Scientist: The target is a helix-turn-helix transcriptional regulator from Salinigranum: MSTLDEYLRLLANVQRRRILQALADGGSVTVHDDDPTRHARLYHVHLPKLAAADLVDWDPVGGVAVPGPAFDDIVPLLDAIDQLSDES

The starting nanobody, numbered sequentially like the target, is: DVQLVESGGGLVQAGGSLRLSCAASGFTFSDAYMYWGRQAPGKGREWVSGIYPGSDSTAYASSVKGRFTISRDNAKNTLYLQMNNLKPEDTALYYCVKAVRSIGGIIVIGSPSDYWGQGTQVTVSS

The two are predicted to dock like this:
């Protein structure tokens, strides 16, 4: 699987896109959802998937994510998706 | 209206301790992610420590981990920061901050929309 294909699969999920966009906007994020199932998915599924691709540095003990070493690689794709939303 | 009033700052010698308090009103305190920020002279604002609603799980900046302890008392609507083994580098104006929650459970730390108190000065002499 190519790196682009991997990034596109990661970006096919709205919560992962929101995490990445929030990092682009603010530089660090934490997560909290009042629904325990949605919270567990952010904490134990989405952030770990992004961390495995080096897109975020996720500290589950500290509960804070920052951009990972590969974050800059995904920024053009995020910008392209954002431009499509702005032009609608 | 959201109000955050910090207290407990002061002058202390290196190695000393201080306990900061933040009296909060105007929102459901127990539902909020609360954090302490600080601003050293001539520097930007820095996130220091945060505490989650519900579970009261805590997070710390690496520069303060093991020395500072954040806590909250939901019955008193009060946020605390116990600061031990203080260093001159900890000298700053310390702010109590209420985070504004984002849609989808993602919270940007340091958002311009966050609510900041007036701050309490901590000065650590060598």
């Amino acid at each position: 699987m190519s790196t682009l294909d991997e990034y596109l699969r990661l970006l096919a999920n709205v919560q992962r896109r929101r995490i990445l966009q929030a990092l682009a906007d603010g530089g660090s994020v934490t997560v909290h959802d009042d629904d325990p199932t949605r919270h567990a998915r952010l904490y134990h599924v989405h952030l770990p998937k992004l961390a495995a691709a080096d897109l975020v540095d996720w500290d589950p003990v500290g509960g804070v994510a920052v951009p990972g070493p590969a974050f800059d690689d995904i920024v053009p794709l995020l910008d392209a998706i954002d431009q499509l939303s702005d032009e609608s | 209206d959201v109000q955050l009033v910090e207290s407990g700052g002061g002058l202390v010698q290196a190695g000393g301790s201080l306990r900061l308090s933040c009296a909060a009103s105007g929102f459901t305190f127990s539902d909020a992610y609360m954090y302490w920020g600080r601003q050293a002279p001539g520097k930007g604002r820095e996130w220091v420590s945060g505490i989650y609603p519900g579970s009261d799980s805590t997070a710390y900046a690496s520069s303060v981990k093991g020395r500072f302890t954040i806590s909250r008392d939901n019955a008193k609507n009060t946020l605390y920061l116990q600061m031990n083994n203080l260093k001159p580098e900890d000298t700053a104006l310390y702010y109590c901050v209420k985070a504004v929650r984002s849609i989808g459970g993602i919270i940007v730390i340091g958002s311009p929309s966050d609510y900041w108190g007036q701050g309490t000065q901590v000065t650590v002499s060598s």

All structures and binding outcomes here are computed predictions, not measurements.

What does the nanobody swap I109→F do?

Colleague: The modelled interface deteriorates. I109, in CDR3, hydrogen-bonds backbone to backbone with target S28 and rests against V29 and T30. Phenylalanine yields no reliable pose, perhaps because its ring fits poorly there.

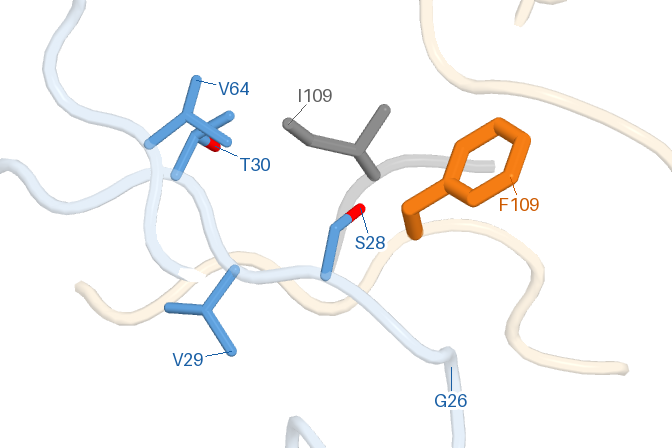
I109→F near target S28, V29 and T30, with old side chains gray, new ones orange and target residues blue. These views use one predicted model apiece and draw its polar contacts as dashes; the text counts only contacts that most of the models share.

Scientist: What about Y33→E, Y52→K and I103→V together?

Colleague: The modelled interface worsens, and placement becomes uncertain. Originally Y33 in CDR1 touches target T30, Y52 in CDR2 hydrogen-bonds to T30 and meets H32, and I103 in CDR3 touches R18. Charges may be poor substitutes for the rings, but no swap is isolated.

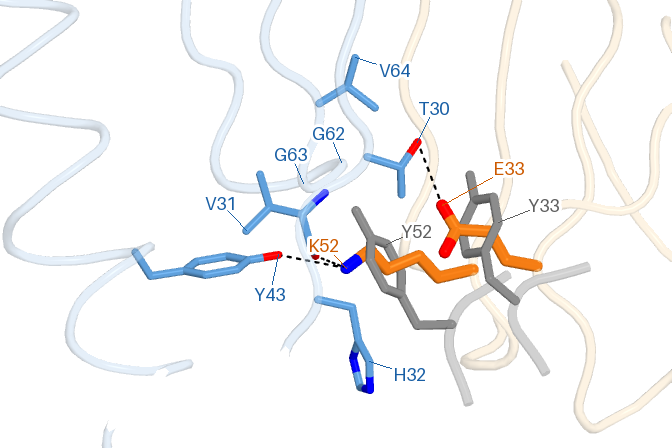
Y52→K and Y33→E near target T30, V31 and H32.

Scientist: And Y33→V alone?

Colleague: That leaves the modelled interface essentially unchanged. Valine loses steady contact with target T30, suggesting the tyrosine contributes little. The starting design remains the current lead.

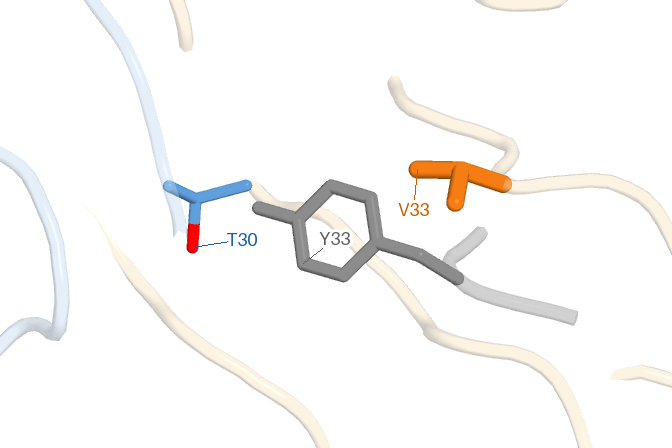
Y33→V near target T30.

Scientist: How does I106→E fare?

Colleague: The modelled interface deteriorates sharply. This CDR3 isoleucine nestles against target R18, I19 and V29, and glutamate gives no dependable pose. Burying a charge in that largely greasy patch is probably costly, even near an arginine.

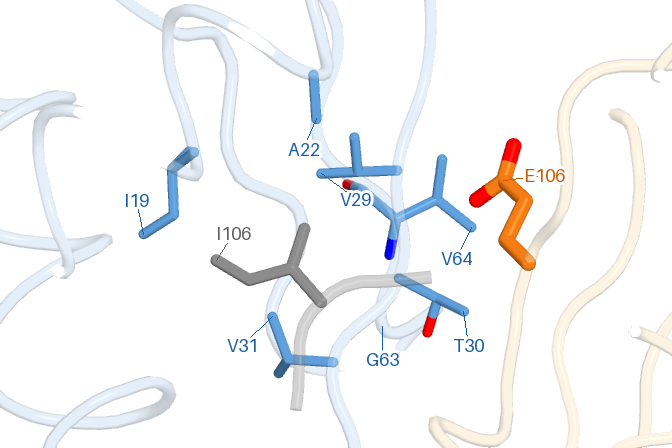
I106→E overlaid on the earlier pose, near target I19, A22 and V29.

Scientist: Suppose we combine A59→G, G105→I and V108→L?

Colleague: This candidate has a poorer modelled interface, with no trustworthy pose. Beforehand, A59 in CDR2 grazes target G62, while in CDR3, G105 bonds to the H32 backbone and V108 touches A22. Extra bulk might crowd CDR3, though the effects are inseparable.

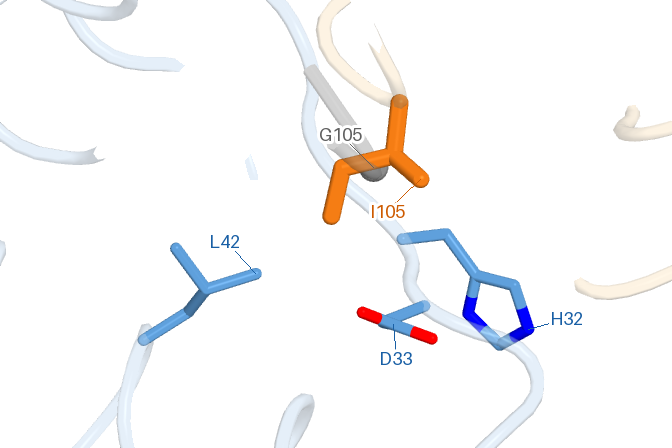
G105→I near target H32, D33 and L42.

Scientist: What happens with Y52→R, G105→L and I107→W?

Colleague: The modelled interface deteriorates, leaving the pose unresolved. In the current lead, G105 and I107 pair with the target backbone at H32 and T30, and Y52 touches both. Larger side chains could disturb that strand-like pairing, but the culprit is unclear.

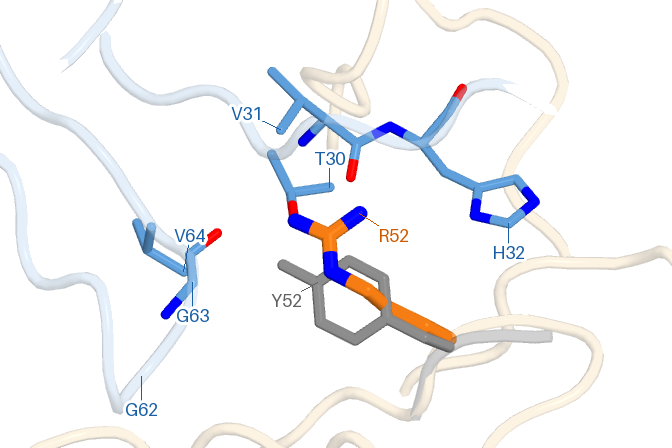
Y52→R overlaid on the earlier pose, near target T30, V31 and H32.

Scientist: And I107→L?

Colleague: The modelled interface gets worse. Isoleucine both bonds to and leans on target T30, whereas leucine gives no convincing pose. Their greasiness is similar, so shape presumably matters.

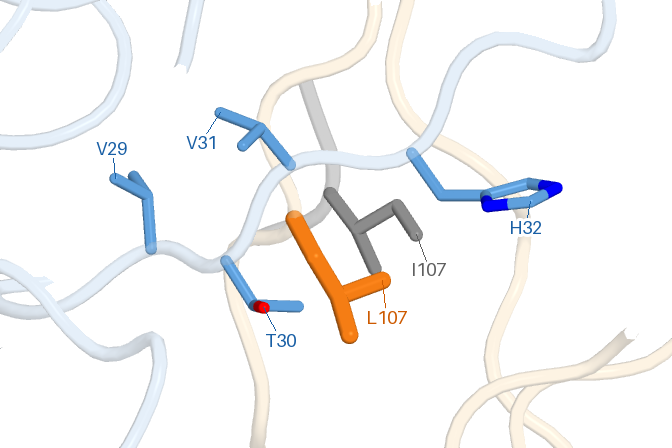
I107→L overlaid on the earlier pose, near target T30 and H32.

Scientist: What about I107→F?

Colleague: The modelled interface improves greatly, making this the current lead. Phenylalanine keeps the backbone bond and packing with target T30. Elsewhere, nanobody S55 gains hydrogen bonds to target D34, and R101 meets target D25. The flat ring may seat the neighboring loops better.

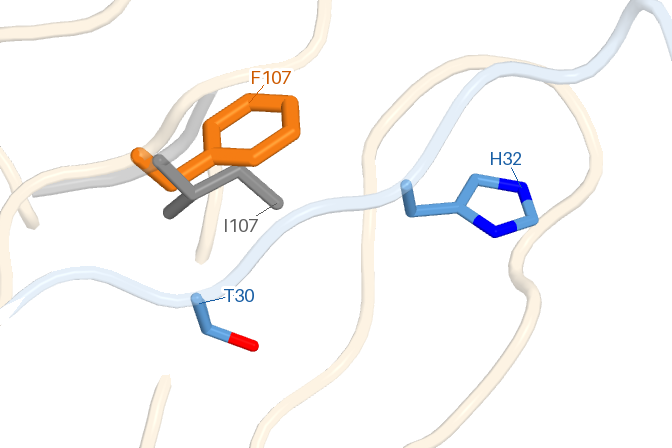
I107→F near target T30 and H32.

Scientist: With F107 in place, what do Y52→F, A59→R and I103→V do?

Colleague: Together they make the modelled interface deteriorate. F52 keeps its packing but, lacking a hydroxyl, loses hydrogen bonds to target T30 and V31. R59 only skims the target, and V103 still touches target R18. Nanobody S55 gains a bond to target H32 but loses its backbone bond to D34, and R101 loses its salt bridge to target D25. Any of these losses could contribute.

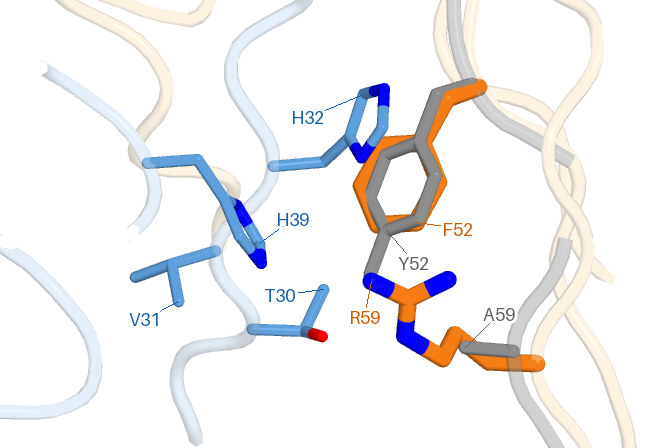
Y52→F and A59→R near target T30, V31, H32 and H39.

Scientist: And Y52→F with R101→K and G110→L?

Colleague: The modelled interface improves substantially, and all three swaps enter the current lead. F52 still lies against target T30, V31 and H32. In CDR3, K101 gives up the salt bridge to target D25, L110 brushes G26 and S28, and I109 trades its S28 backbone bond for packing. These contacts don't explain so large a gain, though the hydroxyl and salt bridge appear dispensable.

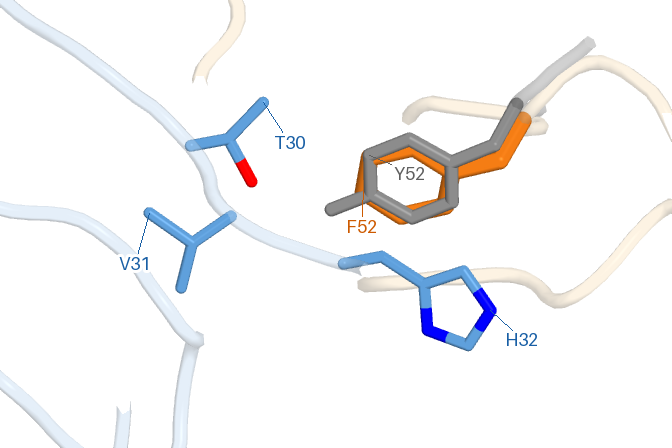
Y52→F near target T30, V31 and H32.

Scientist: What does F107→N do?

Colleague: It causes a steep deterioration in the modelled interface. Asparagine retains the backbone bond to target T30 and even packs against it, so contacts don't account for the drop. Alongside the leucine result, this suggests a preference for phenylalanine's broad, nonpolar ring.

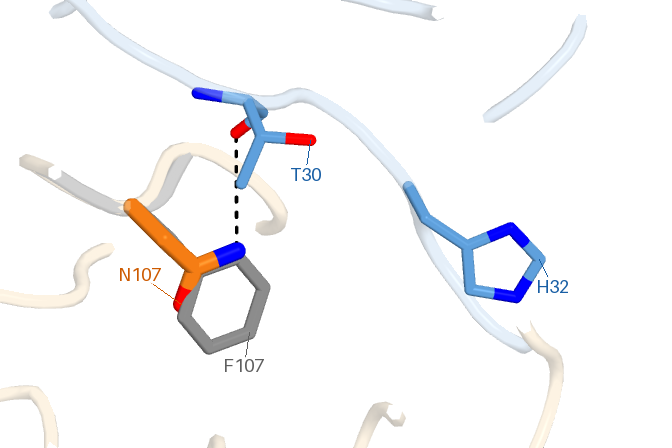
F107→N near target T30 and H32.

Scientist: How about F52→S, S57→H and V108→H?

Colleague: The modelled interface is much worse, without a credible pose. In the current lead, F52 covers target T30 through H32, S57 in CDR2 hydrogen-bonds to H32, and V108 sits against A22 and G26. Losing the ring or putting a bulky, polar histidine into a snug spot could be responsible.

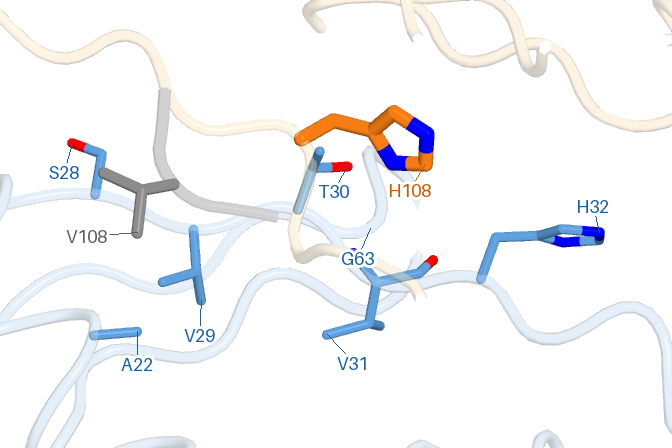
V108→H overlaid on the earlier pose, near target A22, S28 and V29.

Scientist: What comes of Y33→F, S57→A and A59→R?

Colleague: The modelled interface improves, and this candidate becomes the current lead. F33 still touches target T30, and A57 keeps its H32 contact without the hydrogen bond. R59 reaches far enough to hydrogen-bond with target T30 and the V31 backbone. Nanobody G104 gains a backbone bond to target Q15, F107 meets H32, and F52 leaves V31. Arginine's bonds plausibly help, but it also appears in an earlier, poorer candidate, so context may matter.

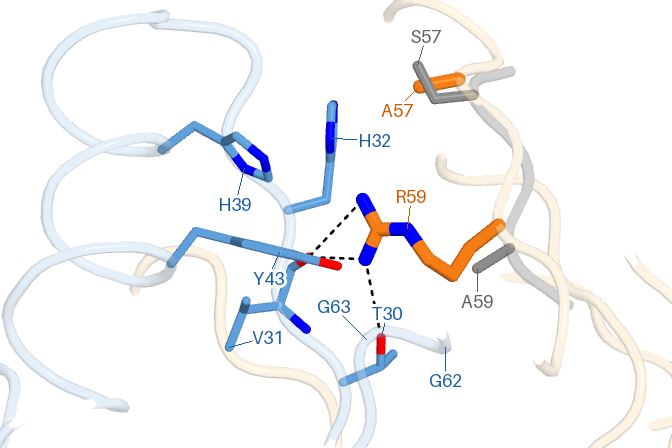
A59→R and S57→A near target T30, V31 and H32.

Scientist: And G105→D?

Colleague: Here the modelled interface deteriorates. The backbone bond to target H32 survives, but aspartate presses against target D33, where like charges probably repel. Nanobody S55 and G104 lose backbone bonds to target D34 and Q15, and I106 leaves L42. New contacts from R59 and I103 apparently don't compensate.

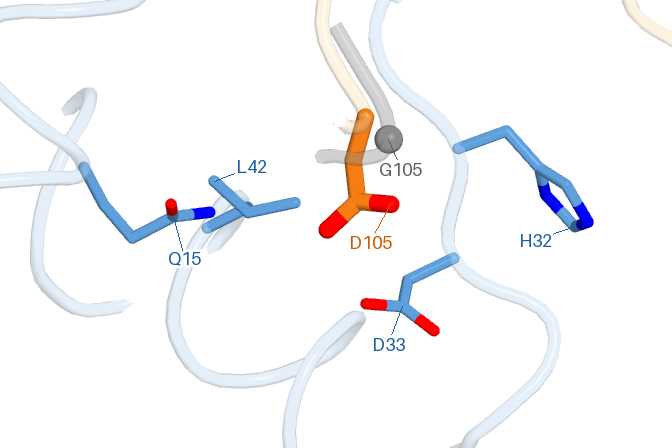
G105→D near target H32 and D33.

Scientist: What about G54→Y, G104→D and I109→T?

Colleague: The modelled interface deteriorates markedly. Position 54, in CDR2, still only grazes target D34, and D104 exchanges the bond to target Q15 for a salt bridge with R18. T109 adds hydrogen bonds to target S28 but loses isoleucine's packing on S28, V29, T30 and V64. That lost nonpolar cover may outweigh the new bonds, although the swaps aren't separated.

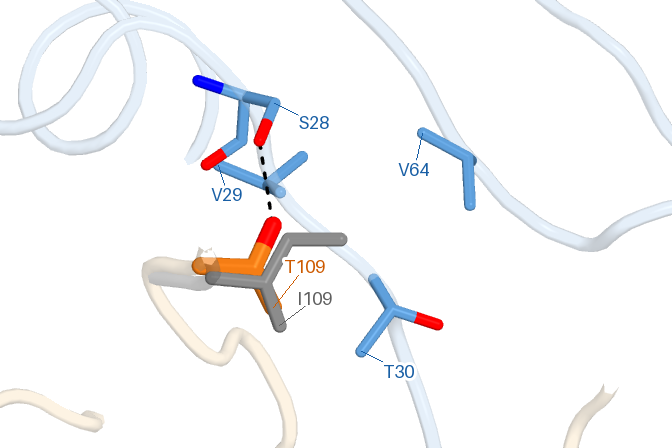
I109→T near target S28, V29, T30 and V64.

Scientist: And G104→R?

Colleague: The modelled interface holds about level, so the current lead stays. The backbone bond to target Q15 gives way to packing against R18. Both arginines are positive, but their long, flexible chains may let contact offset repulsion.

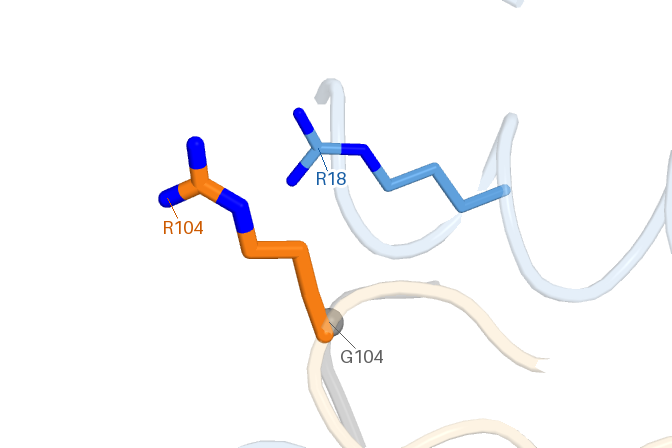
G104→R near target R18.

Scientist: Which design is best overall?

Colleague: The one carrying Y33→F, Y52→F, S57→A, A59→R, R101→K, I107→F and G110→L. Its modelled interface is confidently placed and far better than the start's: DVQLVESGGGLVQAGGSLRLSCAASGFTFSDAFMYWGRQAPGKGREWVSGIFPGSDATRYASSVKGRFTISRDNAKNTLYLQMNNLKPEDTALYYCVKAVKSIGGIFVILSPSDYWGQGTQVTVSS

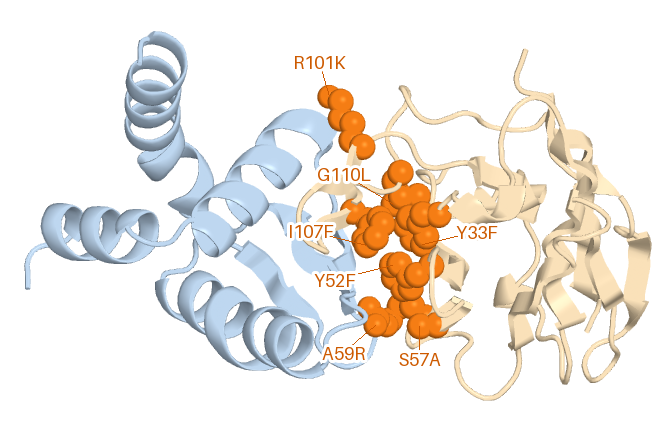
The final complex, target pale blue and nanobody pale orange, with side chains differing from the start as orange spheres.

Scientist: What does this target want from a binder?

Colleague: The predictions favor CDR3 pairing its backbone with target S28, T30 and H32 through positions 109, 107 and 105. They favor phenylalanine at 107, glycine at 105, and isoleucine at 106 and 109, covering target I19, V29 and V64. The best design also has a small nonpolar V108 against target A22 and, in CDR2, a ring at 52 over T30 and H32, S55 bonding to D34, and R59 bonding to T30 and V31. Those choices are not tested singly. Positions 33 and 104 show some tolerance.

The predictions argue against acids at 105 or 106, leucine or asparagine at 107, and phenylalanine at 109. They also caution against trading nonpolar packing for extra polar bonds.